The target is a bacterial ParB/Sulfiredoxin domain-containing protein.

Target sequence: MKTSTKKNNQTKDSIWMKEPEDHDFPAAQDYLELLFEPDEAKKMVEKLKTAPTITKKSKDILRASKLALLPETNIHVKENLKKVQKNKKLSPILLVRGQHELIIADGYHRLCCSYYLTEDLEVPCRLI

Starting minibinder sequence: GPTSAEILAEHLPVRARVGELLMQITAGERGGMPEAELDALKAEFQEKMTLRVALLEQRERALEAERAAQ

Backbone model:
Amino acid sequence: MKTSTKKNNQTKDSIWMKEPEDHDFPAAQDYLELLFEPDEAKKMVEKLKTAPTITKKSKDILRASKLALLPETNIHVKENLKKVQKNKKLSPILLVRGQHELIIADGYHRLCCSYYLTEDLEVPCRLI
Amino acid sequence: GPTSAEILAEHLPVRARVGELLMQITAGERGGMPEAELDALKAEFQEKMTLRVALLEQRERALEAERAAQ
């Protein structure tokens, strides 16, 4: 008998993947290389690959990063809202502690999307 | 058709309901809510998300039309 039938999309999965996608790490490295030397950025990405996935509120991440909340109509934020509408999952946010502010190494648009769903939403992230 | 302000007035309660549903679904998943009850919340969440995206795009068009008229 077939026992692997997926029920409709209401399983225990929320709107988030539990793990980053493989391509998120090269994207984070590209961004971190604007802020750090390449060898240092590479070490940060290796730490992100092994860091535990934790949760933080999207509004707290935005405030700590001092980045603006992008408008809901931003093309990439809207794309993420459409992913949630289509029951497609978003990958966790990759974060690096900077000296004075939190660095969003990957996932800024996904973070803004989550804020628009509810500002108190806890989002999965990796923080080093 | 409706103005961007009128569309926003419709969009805001839908946005609030989406957030409320998401918080209820998240708490229900962690607290072991019966699956049938959880399924009903998830179905409404998808319905409201569809409406929310449609209203967002409708408001964008209204704003563009309003800017073009000025």

All structures and outcomes here come from computation, not from laboratory measurement.

The first mutant changes D to L at position 39, in the binder's second helix, and predicted binding is unchanged. Neither aspartate nor leucine keeps a contact with the target, so the added hydrophobic surface appears to have no partner. The starting sequence remains the working design.

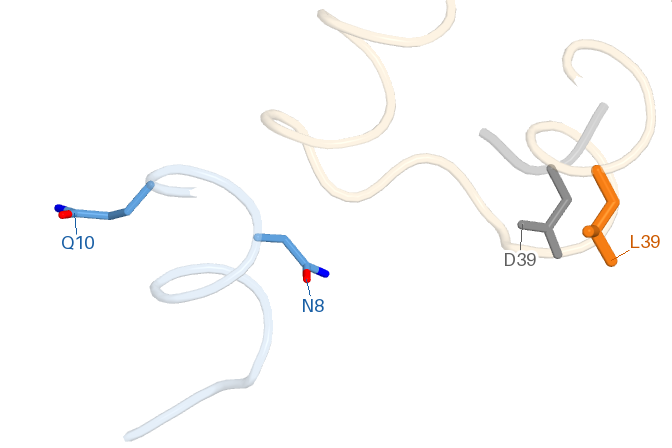
D to L at position 39 near target N8 and Q10, with the old side chain gray, the new one orange and target residues blue. The close-ups each come from a single predicted structure, whose polar contacts are dashed; only those that persist from model to model count as bonds in the text.

Changing K to H at position 42, a turn further along, also leaves predicted binding about the same. Lysine only grazes target K12 and D13, whereas histidine rests against K12 and hydrogen-bonds to its backbone. A new hydrogen bond need not bring a net gain, since both partners must give up bonds to water.

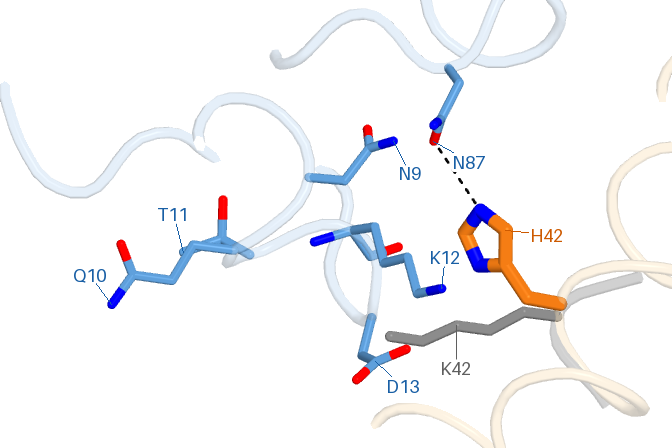
K to H at position 42, with target K12, D13 and N87.

With E to D at position 35, also in helix 2, the calculation shows no preference. The side chain shortens but keeps its charge, and neither version engages the target.

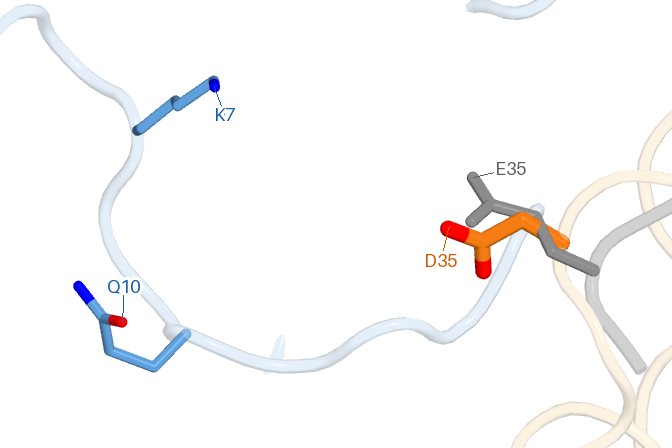
E to D at position 35, with target K7 and Q10.

In helix 1, M to R at position 23 is expected to make little difference. Methionine lies against target T118, while arginine hydrogen-bonds to it and leans on target L121. One set of contacts seems to substitute for the other, and methionine stays.

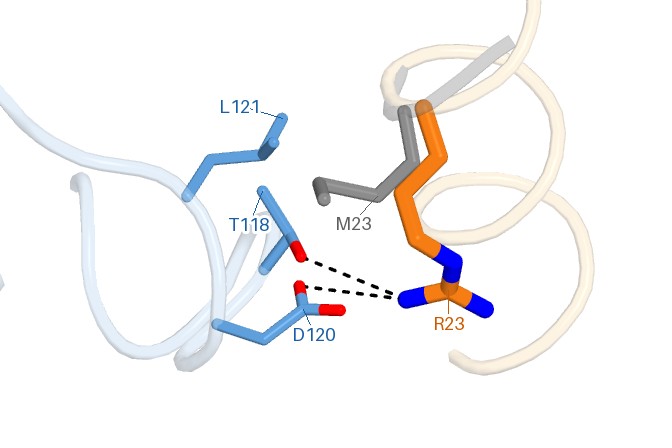
M to R at position 23, with target T118, D120 and L121.

Predicted binding is unchanged by D to A at position 39. Trimming this helix 2 side chain to a methyl group neither removes nor creates a lasting target contact.

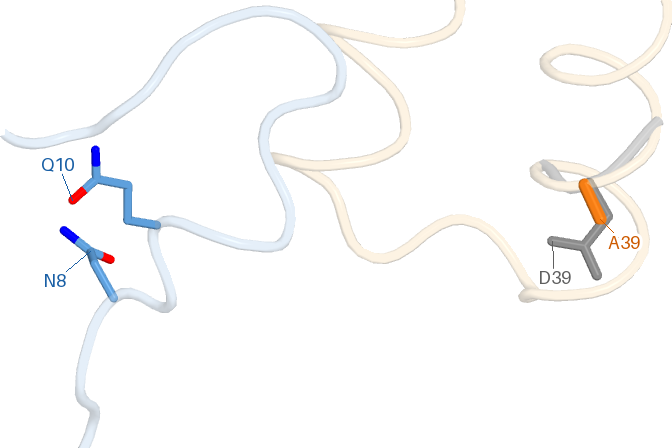
D to A at position 39, with target N8 and Q10.

The mutation D to Q at position 39 is likewise neutral in the calculation. Glutamine has no regular partner either. Elsewhere, binder Q46 gains a hydrogen bond to the backbone of target Q85, without evident benefit.

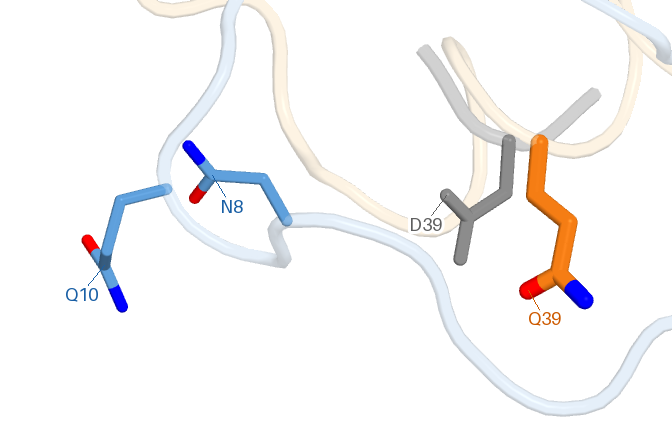
D to Q at position 39, with target N8 and Q10.

A mutant with D to E at position 39 is predicted to bind about as well as the working design. The longer acid still finds no partner, although binder R52 now packs against target Y116. Hydrophobic, small, polar and acidic replacements all fare alike, suggesting that position 39 contributes little to the interface.

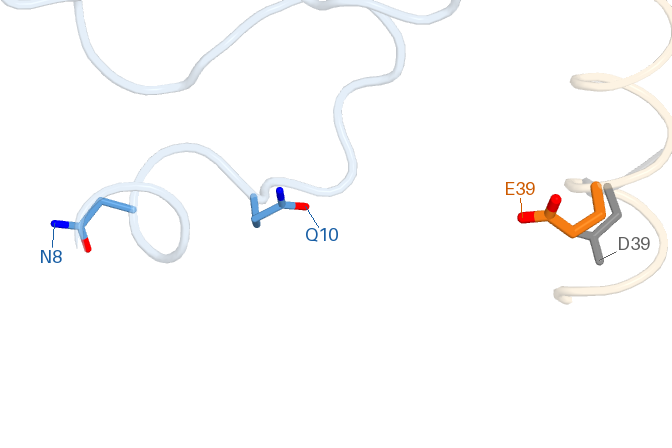
D to E at position 39, with target N8 and Q10.

Later in helix 2, E to F at position 60 leaves predicted binding level. Glutamate touches target T73 and forms a salt bridge with target K78; phenylalanine lies against both but cannot pair charges. Binder E57 picks up packing and a salt bridge with K78, which may compensate.

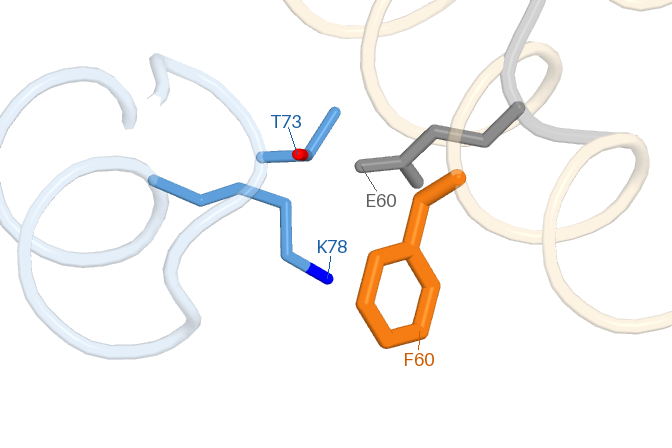
E to F at position 60, with target T73 and K78.

The calculation is similarly indifferent to E to Y at position 60. Tyrosine keeps only the contact with target T73, while binder E57 again bridges to target K78 and packs against it and target K82. The salt bridge from position 60 thus looks replaceable, but neither ring is adopted.

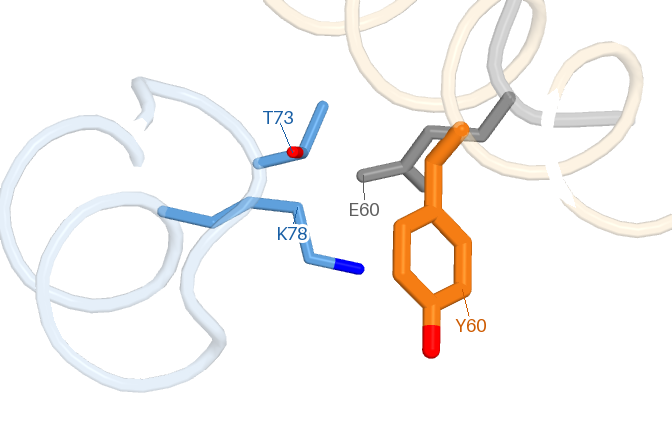
E to Y at position 60, with target T73 and K78.

Changing L to M at position 22, in helix 1, reduces predicted binding. Leucine sits among the hydrophobic target residues I15, L117 and L121. Methionine retains I15 and L121 but loses L117, and added packing of binder E60 against target K78 does not make up the difference. A longer, more flexible chain may fit this patch less well.

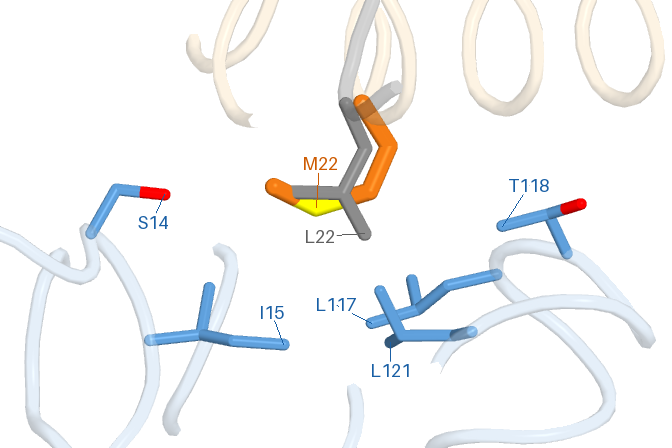
L to M at position 22, with target I15, L117 and L121.

The mutant with H to E at position 11, in helix 1, is predicted to bind more tightly and becomes the working design. Histidine only brushes target E72, and glutamate puts a like charge near it, which by itself cannot explain a gain. However, binder R59 now forms a salt bridge with E72, so the benefit may be indirect.

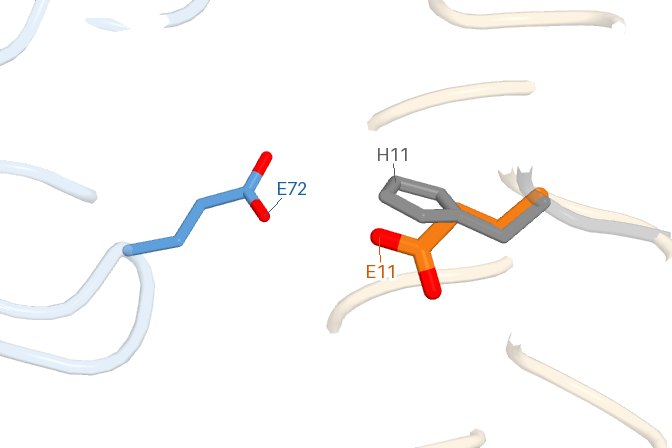
H to E at position 11, with target E72.

On this new background, M to R at position 23 again leaves predicted binding unchanged. Methionine here touches target T118 and L121. Arginine trades these contacts for a hydrogen bond to T118, against which binder L22 now also rests. The exchange appears even and is not kept.

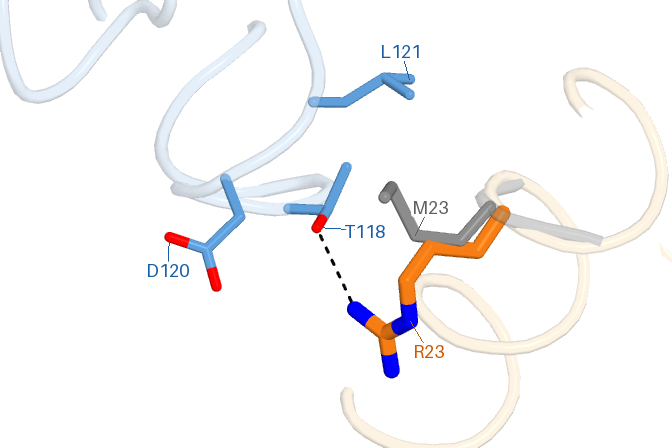
M to R at position 23 in the E11 binder, with target T118, D120 and L121.

The mutation V to L at position 18, in helix 1, is expected to hurt. Valine makes a glancing contact with target L117, yet the larger leucine holds none, and binder M23 loses its contact with target T118. The extra bulk may shift how the helix sits rather than fill a gap.

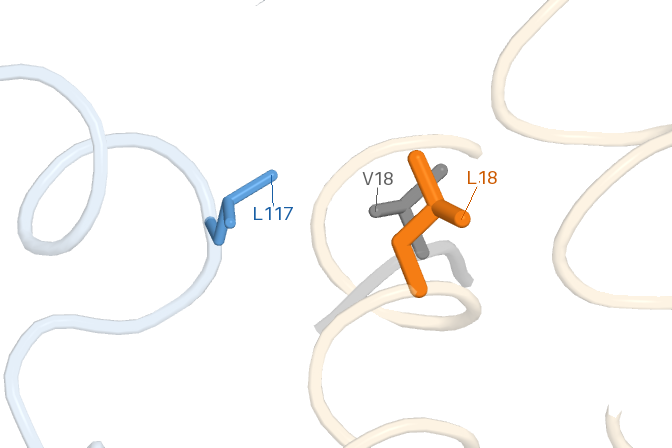
V to L at position 18, with target L117.

For L to V at position 22, predicted binding is about the same. Valine keeps target I15 and L121 but not L117. Elsewhere, binder E29 and Q46 gain hydrogen bonds to target S14 and N87 respectively, while binder F45 leaves I15. Since valine and methionine both lose L117, that loss alone is unlikely to explain methionine's penalty. Leucine stays.

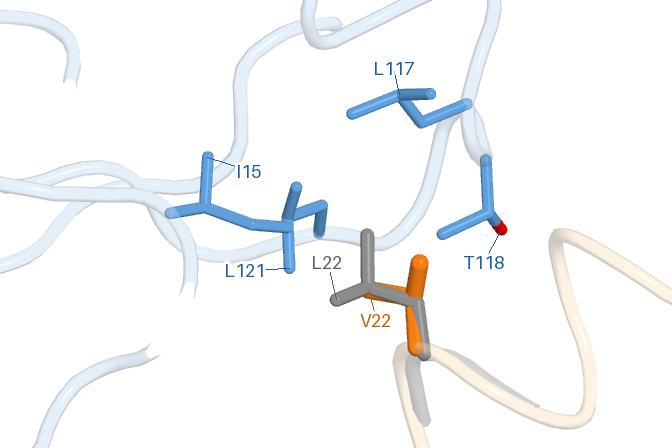
L to V at position 22, with target I15, L117, T118 and L121.

In helix 2, R to Y at position 52 is favored by the calculation and joins E11 in the working design. Arginine forms a salt bridge with target E72 and a hydrogen bond to the backbone of target Y116. Tyrosine instead hydrogen-bonds to E72 and lies against both it and target L81, so it plausibly suits a spot where polar and hydrophobic surfaces meet.

Other shifts may contribute. Binder Q46 gains a hydrogen bond to target N87, and binder E29 no longer sits against the like-charged target D13, although binder M23 loses touch with target T118.

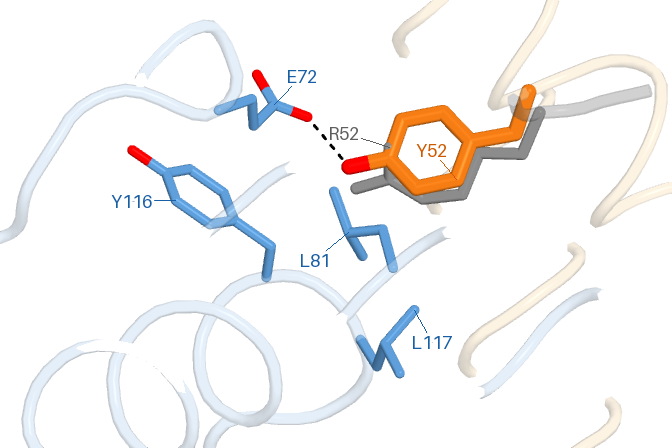
R to Y at position 52, with target E72, L81, Y116 and L117.

Changing Q to R at position 24, in helix 1, has no clear effect on predicted binding. Neither residue engages the target, and a restored contact between binder M23 and target T118 brings no evident advantage.

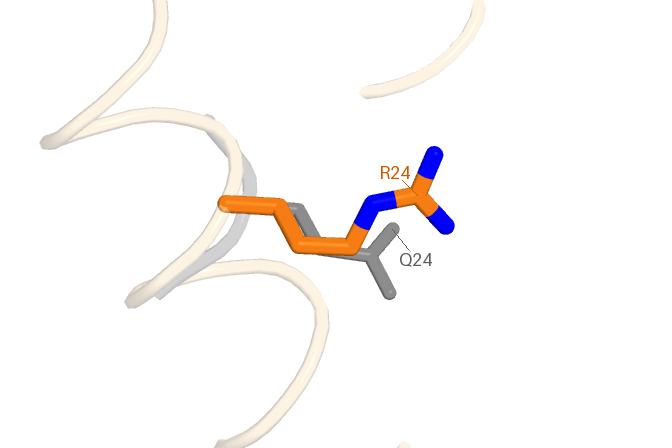
Q to R at position 24, with no target residue near enough to be drawn.

Predicted binding is sharply reduced by L to K at position 56, in helix 2. Leucine lies against target E72 and K78. Lysine gives up K78, touches E72 and target L81, and forms a salt bridge with E72. Meanwhile, binder Y52 loses its packing against E72 and L81, and binder R15 its packing against target Y116.

New contacts from binder M23, T26 and F45 to target T118, L121 and I15, respectively, do not rescue the mutant. Lysine probably competes with tyrosine for the same surface, showing how a salt bridge can come at the expense of a neighbor.

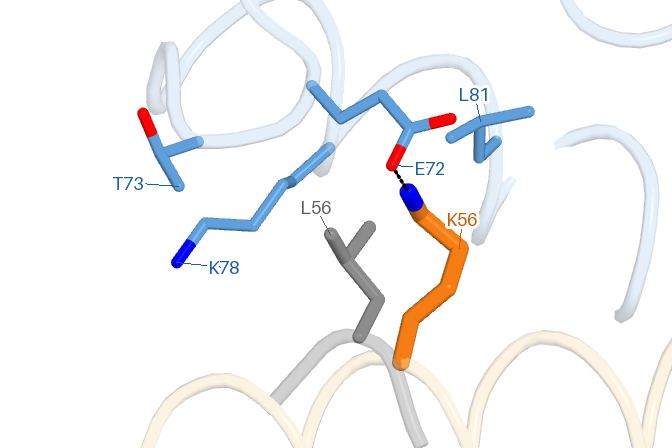
L to K at position 56, with target E72, T73, K78 and L81.

The calculation treats Q to N at position 46, in helix 2, as neutral. The shorter amide loses the hydrogen bond to target N87 and only just reaches that residue. Binder M49 gains contact with target L81, while binder V53 loses target K82. The hydrogen bond seems dispensable, though glutamine is retained.

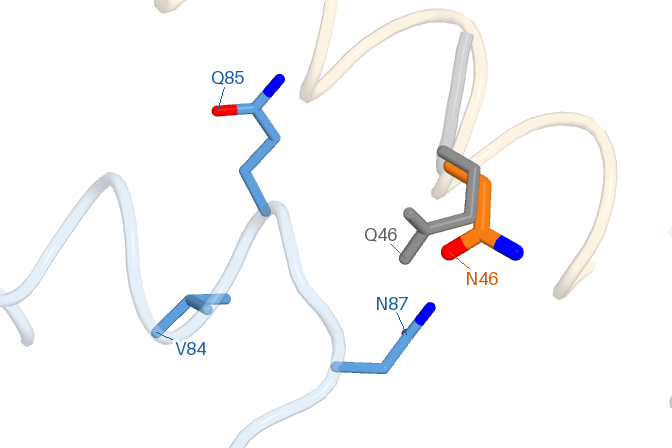
Q to N at position 46, with target V84, Q85 and N87.

With L to F at position 22, the binder is predicted to bind far more weakly. In the working design, leucine touches target I15 and T118. Phenylalanine contacts target S14, I15 and L121, and binder E29 comes against target K12. Given that valine is tolerated and methionine disfavored, this site probably prefers a compact, branched side chain, and the ring may force a poorer fit.

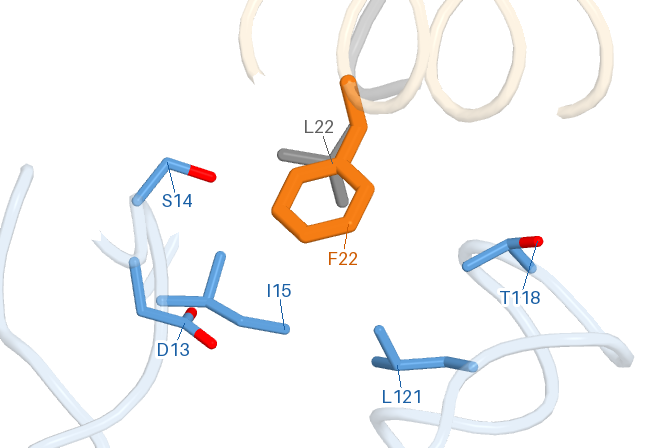
L to F at position 22, with the old binder overlaid on the new pose and target S14, I15, T118 and L121 shown.

The best design overall carries H to E at position 11 and R to Y at position 52. It is predicted to bind far more tightly than the start, and its interface is modelled with confidence.

Final sequence: GPTSAEILAEELPVRARVGELLMQITAGERGGMPEAELDALKAEFQEKMTLYVALLEQRERALEAERAAQ

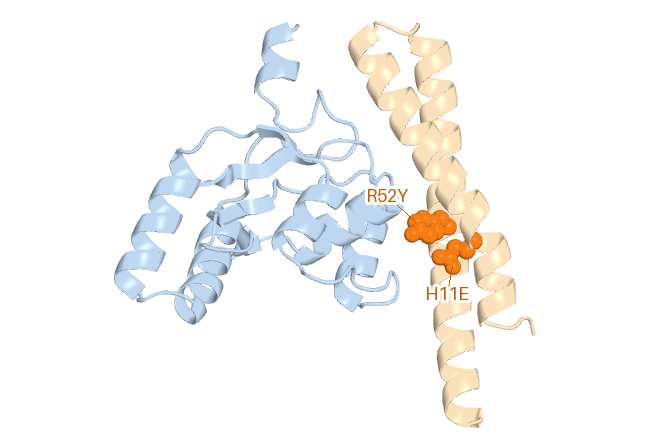
The final complex, with the target pale blue, the binder pale orange and the mutated side chains E11 and Y52 as orange spheres.

The predictions favor a binder that surrounds target E72 with salt bridges from R15 and R59, a hydrogen bond and aromatic packing from Y52, and nonpolar contact from L56. Glutamate at binder position 11 is preferred to histidine, perhaps through R59. Binder position 22 is best served by leucine or valine against target I15. In helix 2, the hydrophobic F45, M49 and V53 together cover target K82, V84, Q85 and L117, while binder T50 hydrogen-bonds to Q85 and binder E57 pairs with K82, though none of these positions is tested by mutation.

The substitutions tried at binder positions 23, 24, 35, 39, 42, 46 and 60 make little predicted difference. The calculation argues against methionine and especially phenylalanine at position 22, leucine at 18, and lysine at 56, where a new charge pair comes with the loss of neighboring packing.